User: A glutamine on a helix near the N terminus of my target, a MerR family transcriptional regulator from Bacillota, is surrounded by side chains from a nanobody design.

The target sequence is: MEYTIKDVAEQFNLAPHTLRYYETEGLLPPVHRLENGRRLYNETDLARIQMICCMRATGMSVESIKHYNDLNLRGDDTLPERRQIIEGQKEVVENHLREYQNYLELLKQKLQHYDSLIAEKQPQP

The starting nanobody is: EVQLVESGGGLVQAGGSLRLSCAASGFTVGLSRMTWYRQAPGKEREWVAAINIDGTTTYADSVKGRFTISRDNSKNTVYLQMNSLKPEDTAVYYCNVLVPRLDGWSSSYWGQGTQVTVSS

Expert: Every structure and outcome discussed here is a model's prediction, not an experimental finding. Numbering runs sequentially along each chain, without an antibody scheme.

That glutamine is target Gln11. Binder Arg33 and Thr58 hydrogen-bond to its backbone, and Trp47 lies against it. The binder's CDR3 reaches target Ala47, Arg48 and Gln50. Each trial is compared with the current lead, initially this design.

User: What comes of Ala50 to Tyr in CDR2, with Asp103 to Gly and Gly104 to Asn in CDR3?

Expert: The variant comes out behind in the prediction and is dropped. Binder Ala50 grazes target Gln11, Asp103 hydrogen-bonds through its backbone to target Asn72, and Gly104 brushes target Met51 and Asn72. The variant cannot be placed reliably, so the cause stays open.

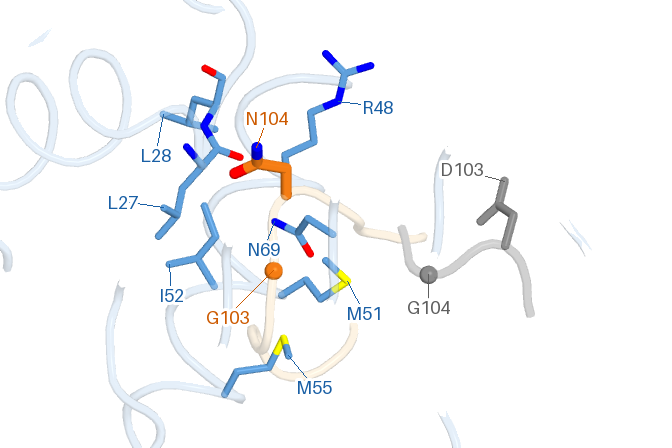
Asp103 to Gly and Gly104 to Asn are overlaid on the earlier pose, with old side chains gray, new ones orange, and target residues including Arg48, Met51 and Met55 blue. The close-ups each come from a single predicted structure, whose polar contacts are dashed; the text counts only contacts that most of the models share.

User: And Leu102 to Val, in CDR3?

Expert: It is predicted to be tolerated, without displacing the lead. Neither side chain keeps a steady hold on the target, though binder Pro100 now meets target Met51.

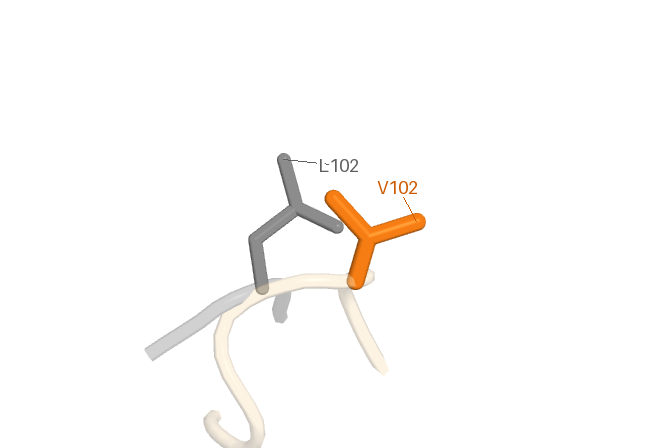
Leu102 to Val is shown with no target residue close enough to draw.

User: What about Arg33 to Lys in CDR1, plus Leu98 to Asp and Ser106 to Gly in CDR3?

Expert: Predicted affinity is lower, so the starting design stays. There, Arg33 rests against target Gln11, Phe12 and Gln50, while Leu98 and Ser106 cover target Ala47. Burying aspartate's charge in leucine's place may be costly, but the variant's pose is uncertain and no mutation is isolated.

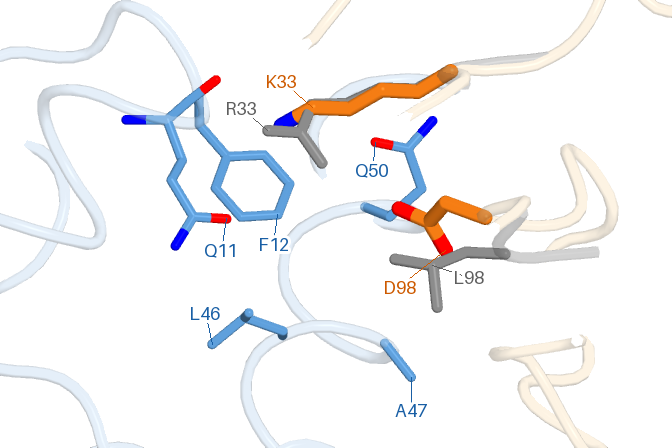
Arg33 to Lys and Leu98 to Asp are overlaid on the earlier pose near target Gln11, Phe12, Ala47 and Gln50.

User: How do Leu102 to Phe and Trp105 to Pro fare in CDR3?

Expert: They score far above the lead and are both carried forward. Unlike leucine, Phe102 settles against target Met51 and Met55, whose flexible, nonpolar side chains suit an aromatic ring. Pro105 keeps tryptophan's contact with target Arg48 and adds Ala47.

Binder Pro100 also gains target Met51 and Cys54, and Ser106 forms a backbone hydrogen bond with target Ala47. Proline may stiffen the loop while the ring anchors it, but the credit belongs to the pair.

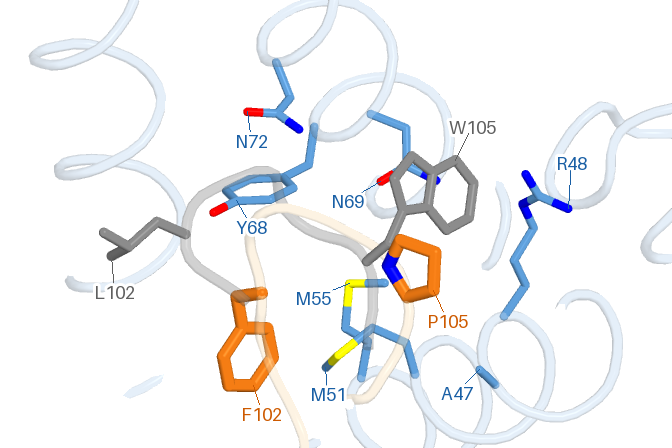
Leu102 to Phe and Trp105 to Pro appear with target Ala47, Arg48, Met51, Met55 and Tyr68.

User: What does Leu98 to Tyr do?

Expert: It is predicted to be severely damaging, and leucine stays. Leu98 fits against target Ala47 and Gln50, whereas the tyrosine variant has no dependable placement. The space may be too tight for a rigid ring.

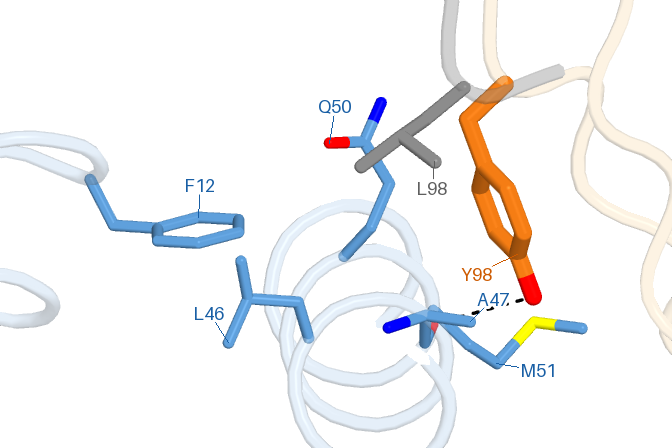
Leu98 to Tyr is shown among target Phe12, Leu46, Ala47, Gln50 and Met51.

User: And Arg33 to Met, together with Asn52 to Leu in CDR2?

Expert: The pair is predicted to improve binding and becomes the current lead. Met33 gives up arginine's hydrogen bond but still touches target Gln11, Phe12 and Gln50. Leu52 leans on target Phe12, which asparagine only skims, so a more nonpolar surround for that ring plausibly helps.

CDR3 shifts too. Arg101 takes over from Ser106 in bonding to the backbone of target Ala47, and binder Pro105 loses its contacts.

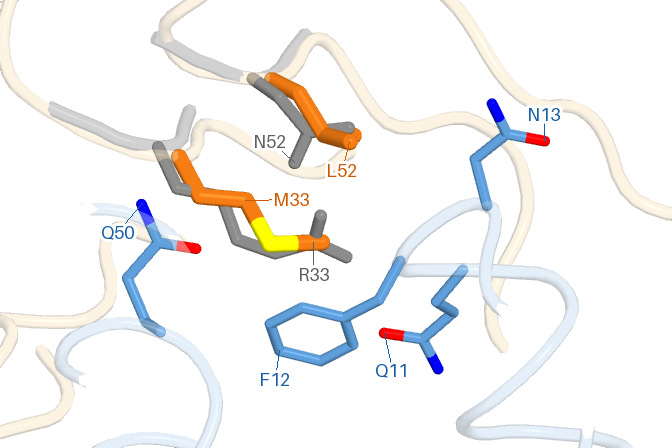
Arg33 to Met and Asn52 to Leu appear beside target Gln11, Phe12, Asn13 and Gln50.

User: What happens with Arg101 to Asp and Phe102 to Leu in CDR3?

Expert: They score about level with the lead, which is kept. Asp101 lacks arginine's backbone bonds to target Ala47 and Arg48. Leu102 loses the ring's broad contact with target Met51, Met55, Tyr68 and their neighbors, making just a backbone bond to Tyr68. A new salt bridge from binder Asp103 to target Arg82 may compensate.

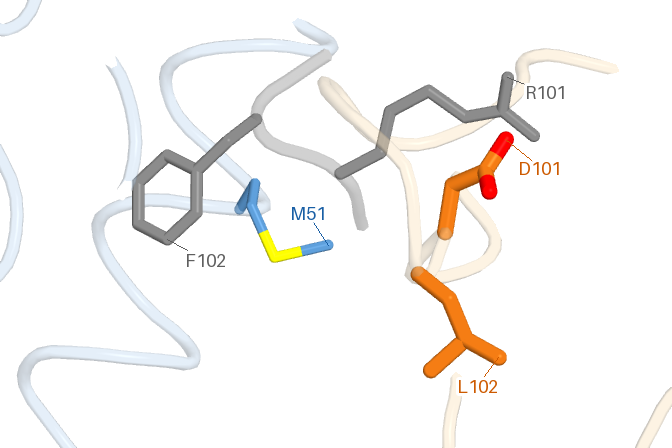
Arg101 to Asp and Phe102 to Leu are shown near target Met51, with the old binder overlaid on the new pose.

User: How about Ala50 to Glu and Thr58 to Tyr in CDR2, with Val99 to Ile in CDR3?

Expert: This trial comes out far behind in the prediction and is discarded. In the lead, Thr58 bonds to the backbone of target Gln11, Ala50 sits beside that glutamine, and Val99 grazes target Ala47. Larger side chains could crowd Gln11, though no trustworthy pose is available to show it.

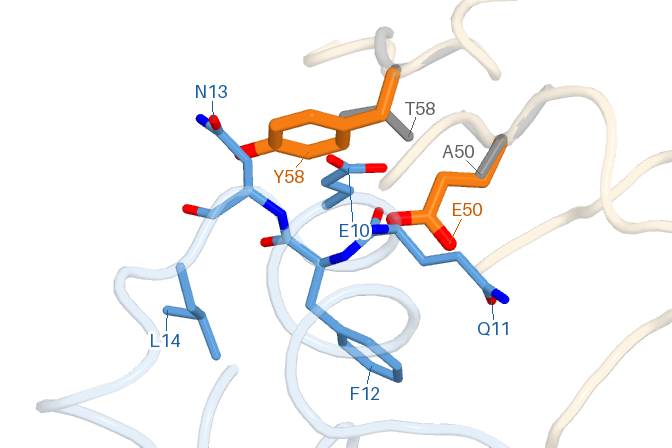
Ala50 to Glu and Thr58 to Tyr are overlaid on the earlier pose by target Glu10, Gln11, Phe12 and Asn13.

User: And Thr58 to Val, Leu98 to Gly and Arg101 to Lys?

Expert: Predicted affinity is much lower, and the lead stands. Valine lacks threonine's hydroxyl for bonding to target Gln11, and glycine removes the side chain covering target Leu46 and Ala47. Lysine could in principle keep arginine's backbone bonds. With the pose unresolved, the blame cannot be divided.

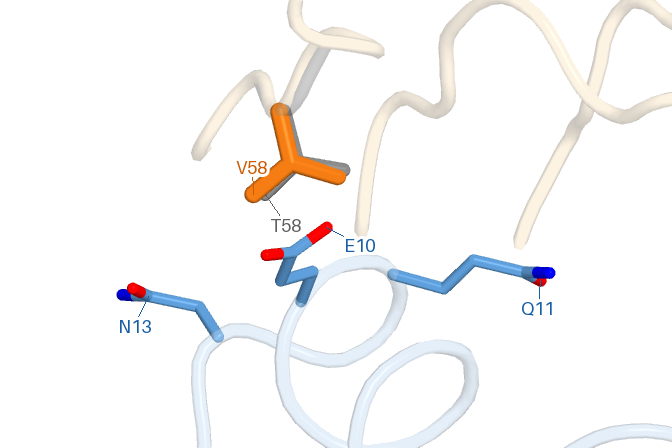
Thr58 to Val is overlaid on the earlier pose next to target Glu10, Gln11 and Asn13.

User: What follows from Arg101 to Gly with Ser106 to Tyr?

Expert: The combination is predicted to be tolerated but is not adopted. Gly101 loses the backbone bonds to target Ala47 and Arg48. Tyr106 exchanges serine's contact with target Thr44 for packing and a hydrogen bond at Glu43, so gains and losses may cancel.

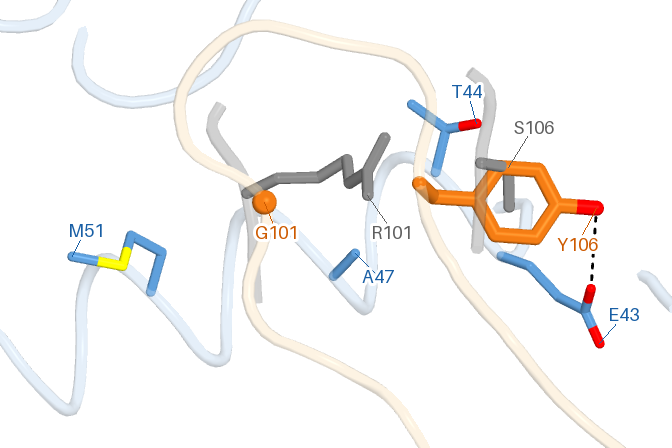
Arg101 to Gly and Ser106 to Tyr appear with target Glu43, Thr44, Ala47 and Met51.

User: What about Asp54 to Gly, in CDR2?

Expert: It is predicted to be advantageous and joins the lead. Neither residue touches the target steadily, so the effect is presumably indirect, perhaps through lost charge or a freer backbone turn. Binder Pro105 regains target Ala47 and Arg48, and Asp103 bonds again to target Asn72. Some other contacts lapse, including the hydrogen bond from binder Tyr37 to target Tyr3.

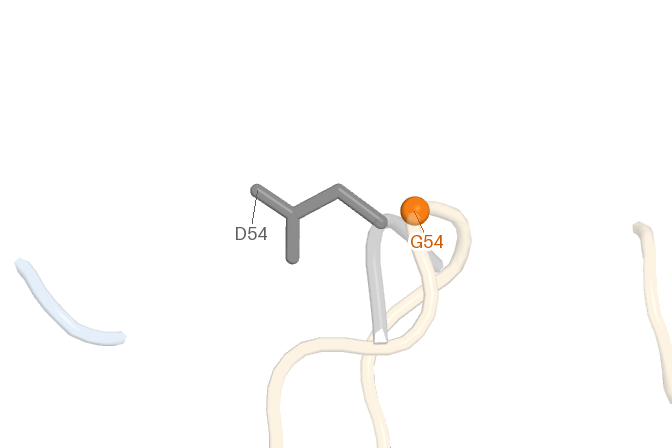
Asp54 to Gly is shown with no target residue near enough to include.

User: And Ser108 to Asn, late in CDR3?

Expert: It scores far below the current lead and is set aside. Asn108 hydrogen-bonds to target Glu43, where serine has no steady partner. However, binder Thr35 loses its bond to target Gln11, and Ile53 leaves target Cys54. Those distant losses may outweigh the local gain.

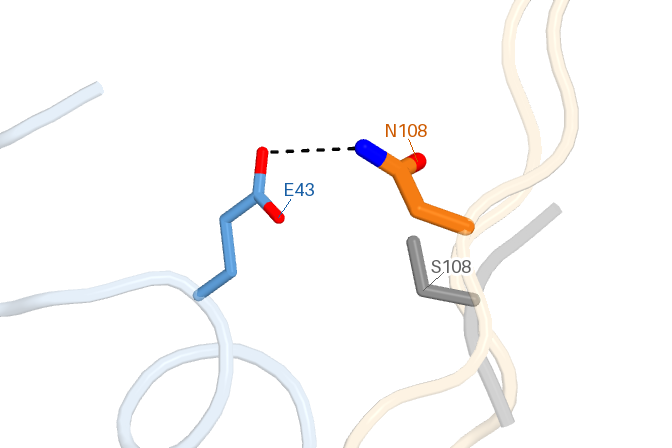
Ser108 to Asn is shown with target Glu43.

User: How does Thr56 to Ile fare in CDR2?

Expert: The mutation is predicted to impair binding, so threonine remains. Both side chains lie against target Asn13, which leaves no local explanation. Farther away, binder Pro100 loses target Met51, and Phe102 loses target Met55.

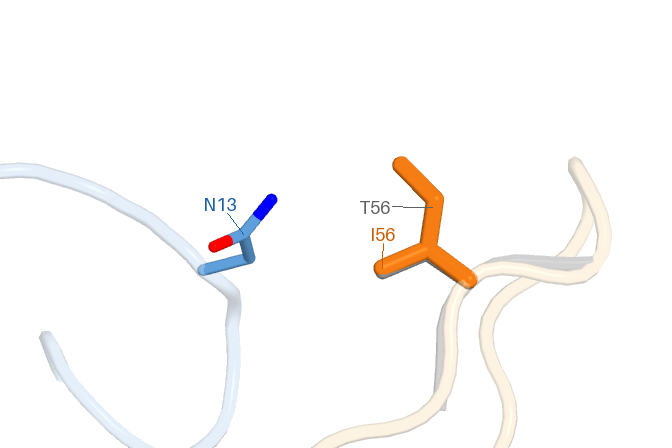
Thr56 to Ile appears beside target Asn13.

User: What does Phe102 to Glu do?

Expert: It falls far behind in the prediction and is rejected. In the current lead, the ring nestles among target Met51, Cys54, Met55 and Ile86. Glutamate abandons them for hydrogen bonds with target Tyr68 and Asn72, probably because a charge is poorly suited to that nonpolar patch.

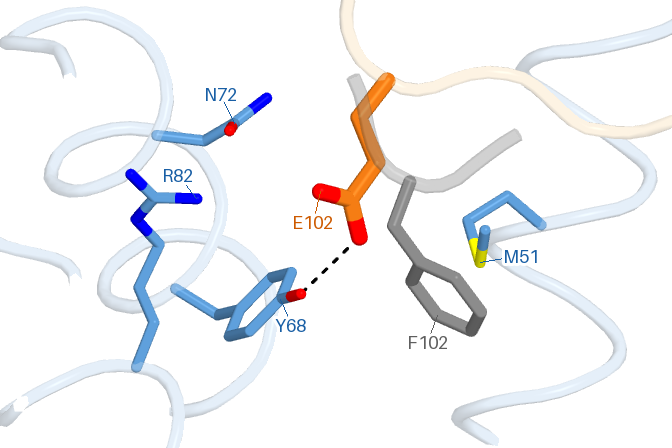
Phe102 to Glu is shown with target Met51, Tyr68, Asn72 and Arg82, with the old binder overlaid on the new pose.

User: What about Val99 to Ile, Arg101 to Asn and Ser108 to Asn, all in CDR3?

Expert: Together they come out ahead in the prediction and form the new lead. Ile99, like valine, only brushes target Gln50. Asn101 rests on target Met51, which arginine hardly reaches, and Asn108 bonds to target Glu43. Binder Leu52 slips off target Phe12.

Asn108 makes the same bond in its damaging solo trial, but here the Thr35 and Ile53 contacts survive. Its effect appears to depend on the rest of the loop.

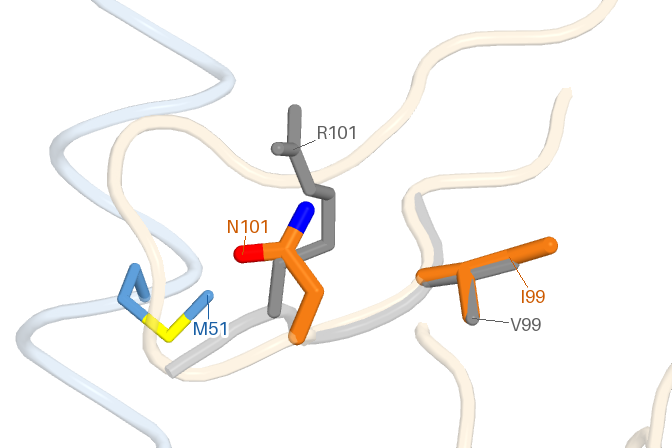
Val99 to Ile and Arg101 to Asn appear with target Met51.

User: And Pro105 to Leu?

Expert: Predicted affinity is essentially unchanged, and proline is retained. Both residues cover target Ala47 and Arg48, suggesting that proline's rigidity is dispensable in this setting.

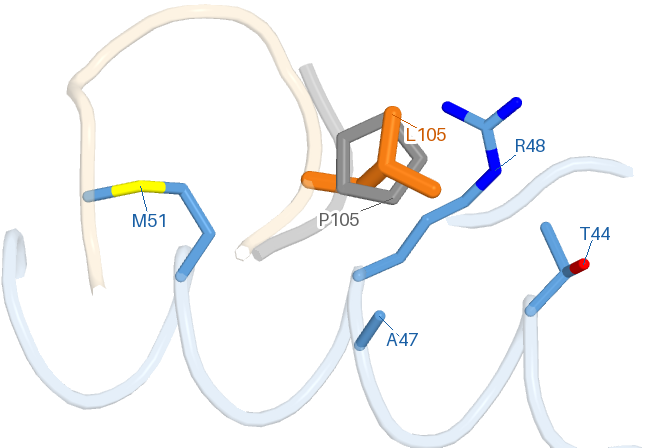
Pro105 to Leu is shown near target Thr44, Ala47, Arg48 and Met51.

User: What happens with Phe102 to Leu alone?

Expert: It scores below the lead, which keeps phenylalanine. Leucine preserves the backbone bond to target Tyr68 but loses the packing against Cys54, Met55, Tyr68 and Ile86, probably being too small to span them. Its earlier level result alongside Asp101 may reflect compensation in a different loop.

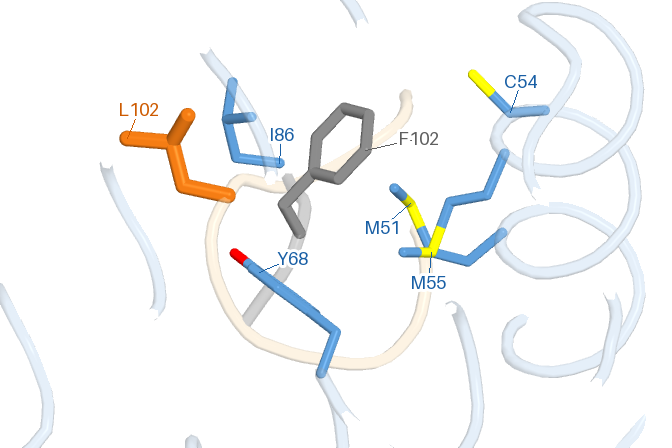
Phe102 to Leu appears among target Met51, Cys54, Met55, Tyr68 and Ile86.

User: How about Pro100 to Gln, in CDR3?

Expert: It is predicted to impair binding sharply and is not kept. Proline touches target Met51 and Cys54, while glutamine holds only Met51. Binder Phe102 also loses its bond to target Tyr68, and Pro105 lifts off target Ala47 and Arg48, suggesting that Pro100 shapes the loop.

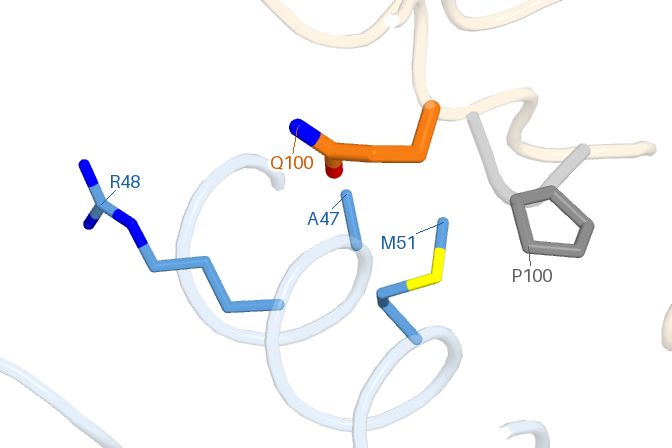
Pro100 to Gln is shown by target Ala47, Arg48 and Met51, with the old binder overlaid on the new pose.

User: Which design is best overall?

Expert: It is the current lead, carrying Arg33 to Met, Asn52 to Leu, Asp54 to Gly, Val99 to Ile, Arg101 to Asn, Leu102 to Phe, Trp105 to Pro and Ser108 to Asn. It scores far above the start, and its interface is confidently predicted.

Its sequence is: EVQLVESGGGLVQAGGSLRLSCAASGFTVGLSMMTWYRQAPGKEREWVAAILIGGTTTYADSVKGRFTISRDNSKNTVYLQMNSLKPEDTAVYYCNVLIPNFDGPSSNYWGQGTQVTVSS

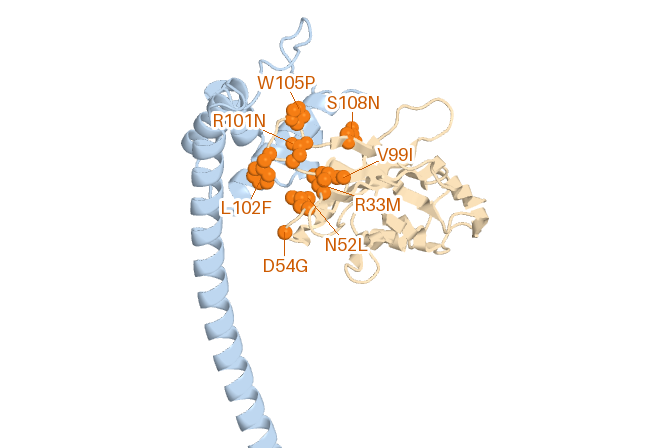
The final complex shows the target in pale blue and the binder in pale orange, with side chains that differ from the start as orange spheres.

User: What does this target want from a binder?

Expert: The predictions favor nonpolar CDR3 contacts along the target's helices. Single mutations support an aromatic Phe102 against target Cys54, Met55, Tyr68 and Ile86, a rigid Pro100 over target Met51 and Cys54, and an aliphatic Leu98 by target Ala47 and Gln50. Binder position 105 accepts proline or leucine, position 101 accepts varied side chains in combinations, and Gly54 and Thr56 are preferred in CDR2.

Around target Gln11 and Phe12, the predictions favor binder Met33 with Leu52, a small Ala50 and a hydroxyl-bearing Thr58, though that evidence comes from grouped mutations. They disfavor glutamate at binder position 102, tyrosine at 98, glutamine at 100, and new hydrogen bonds that come at the expense of established contacts.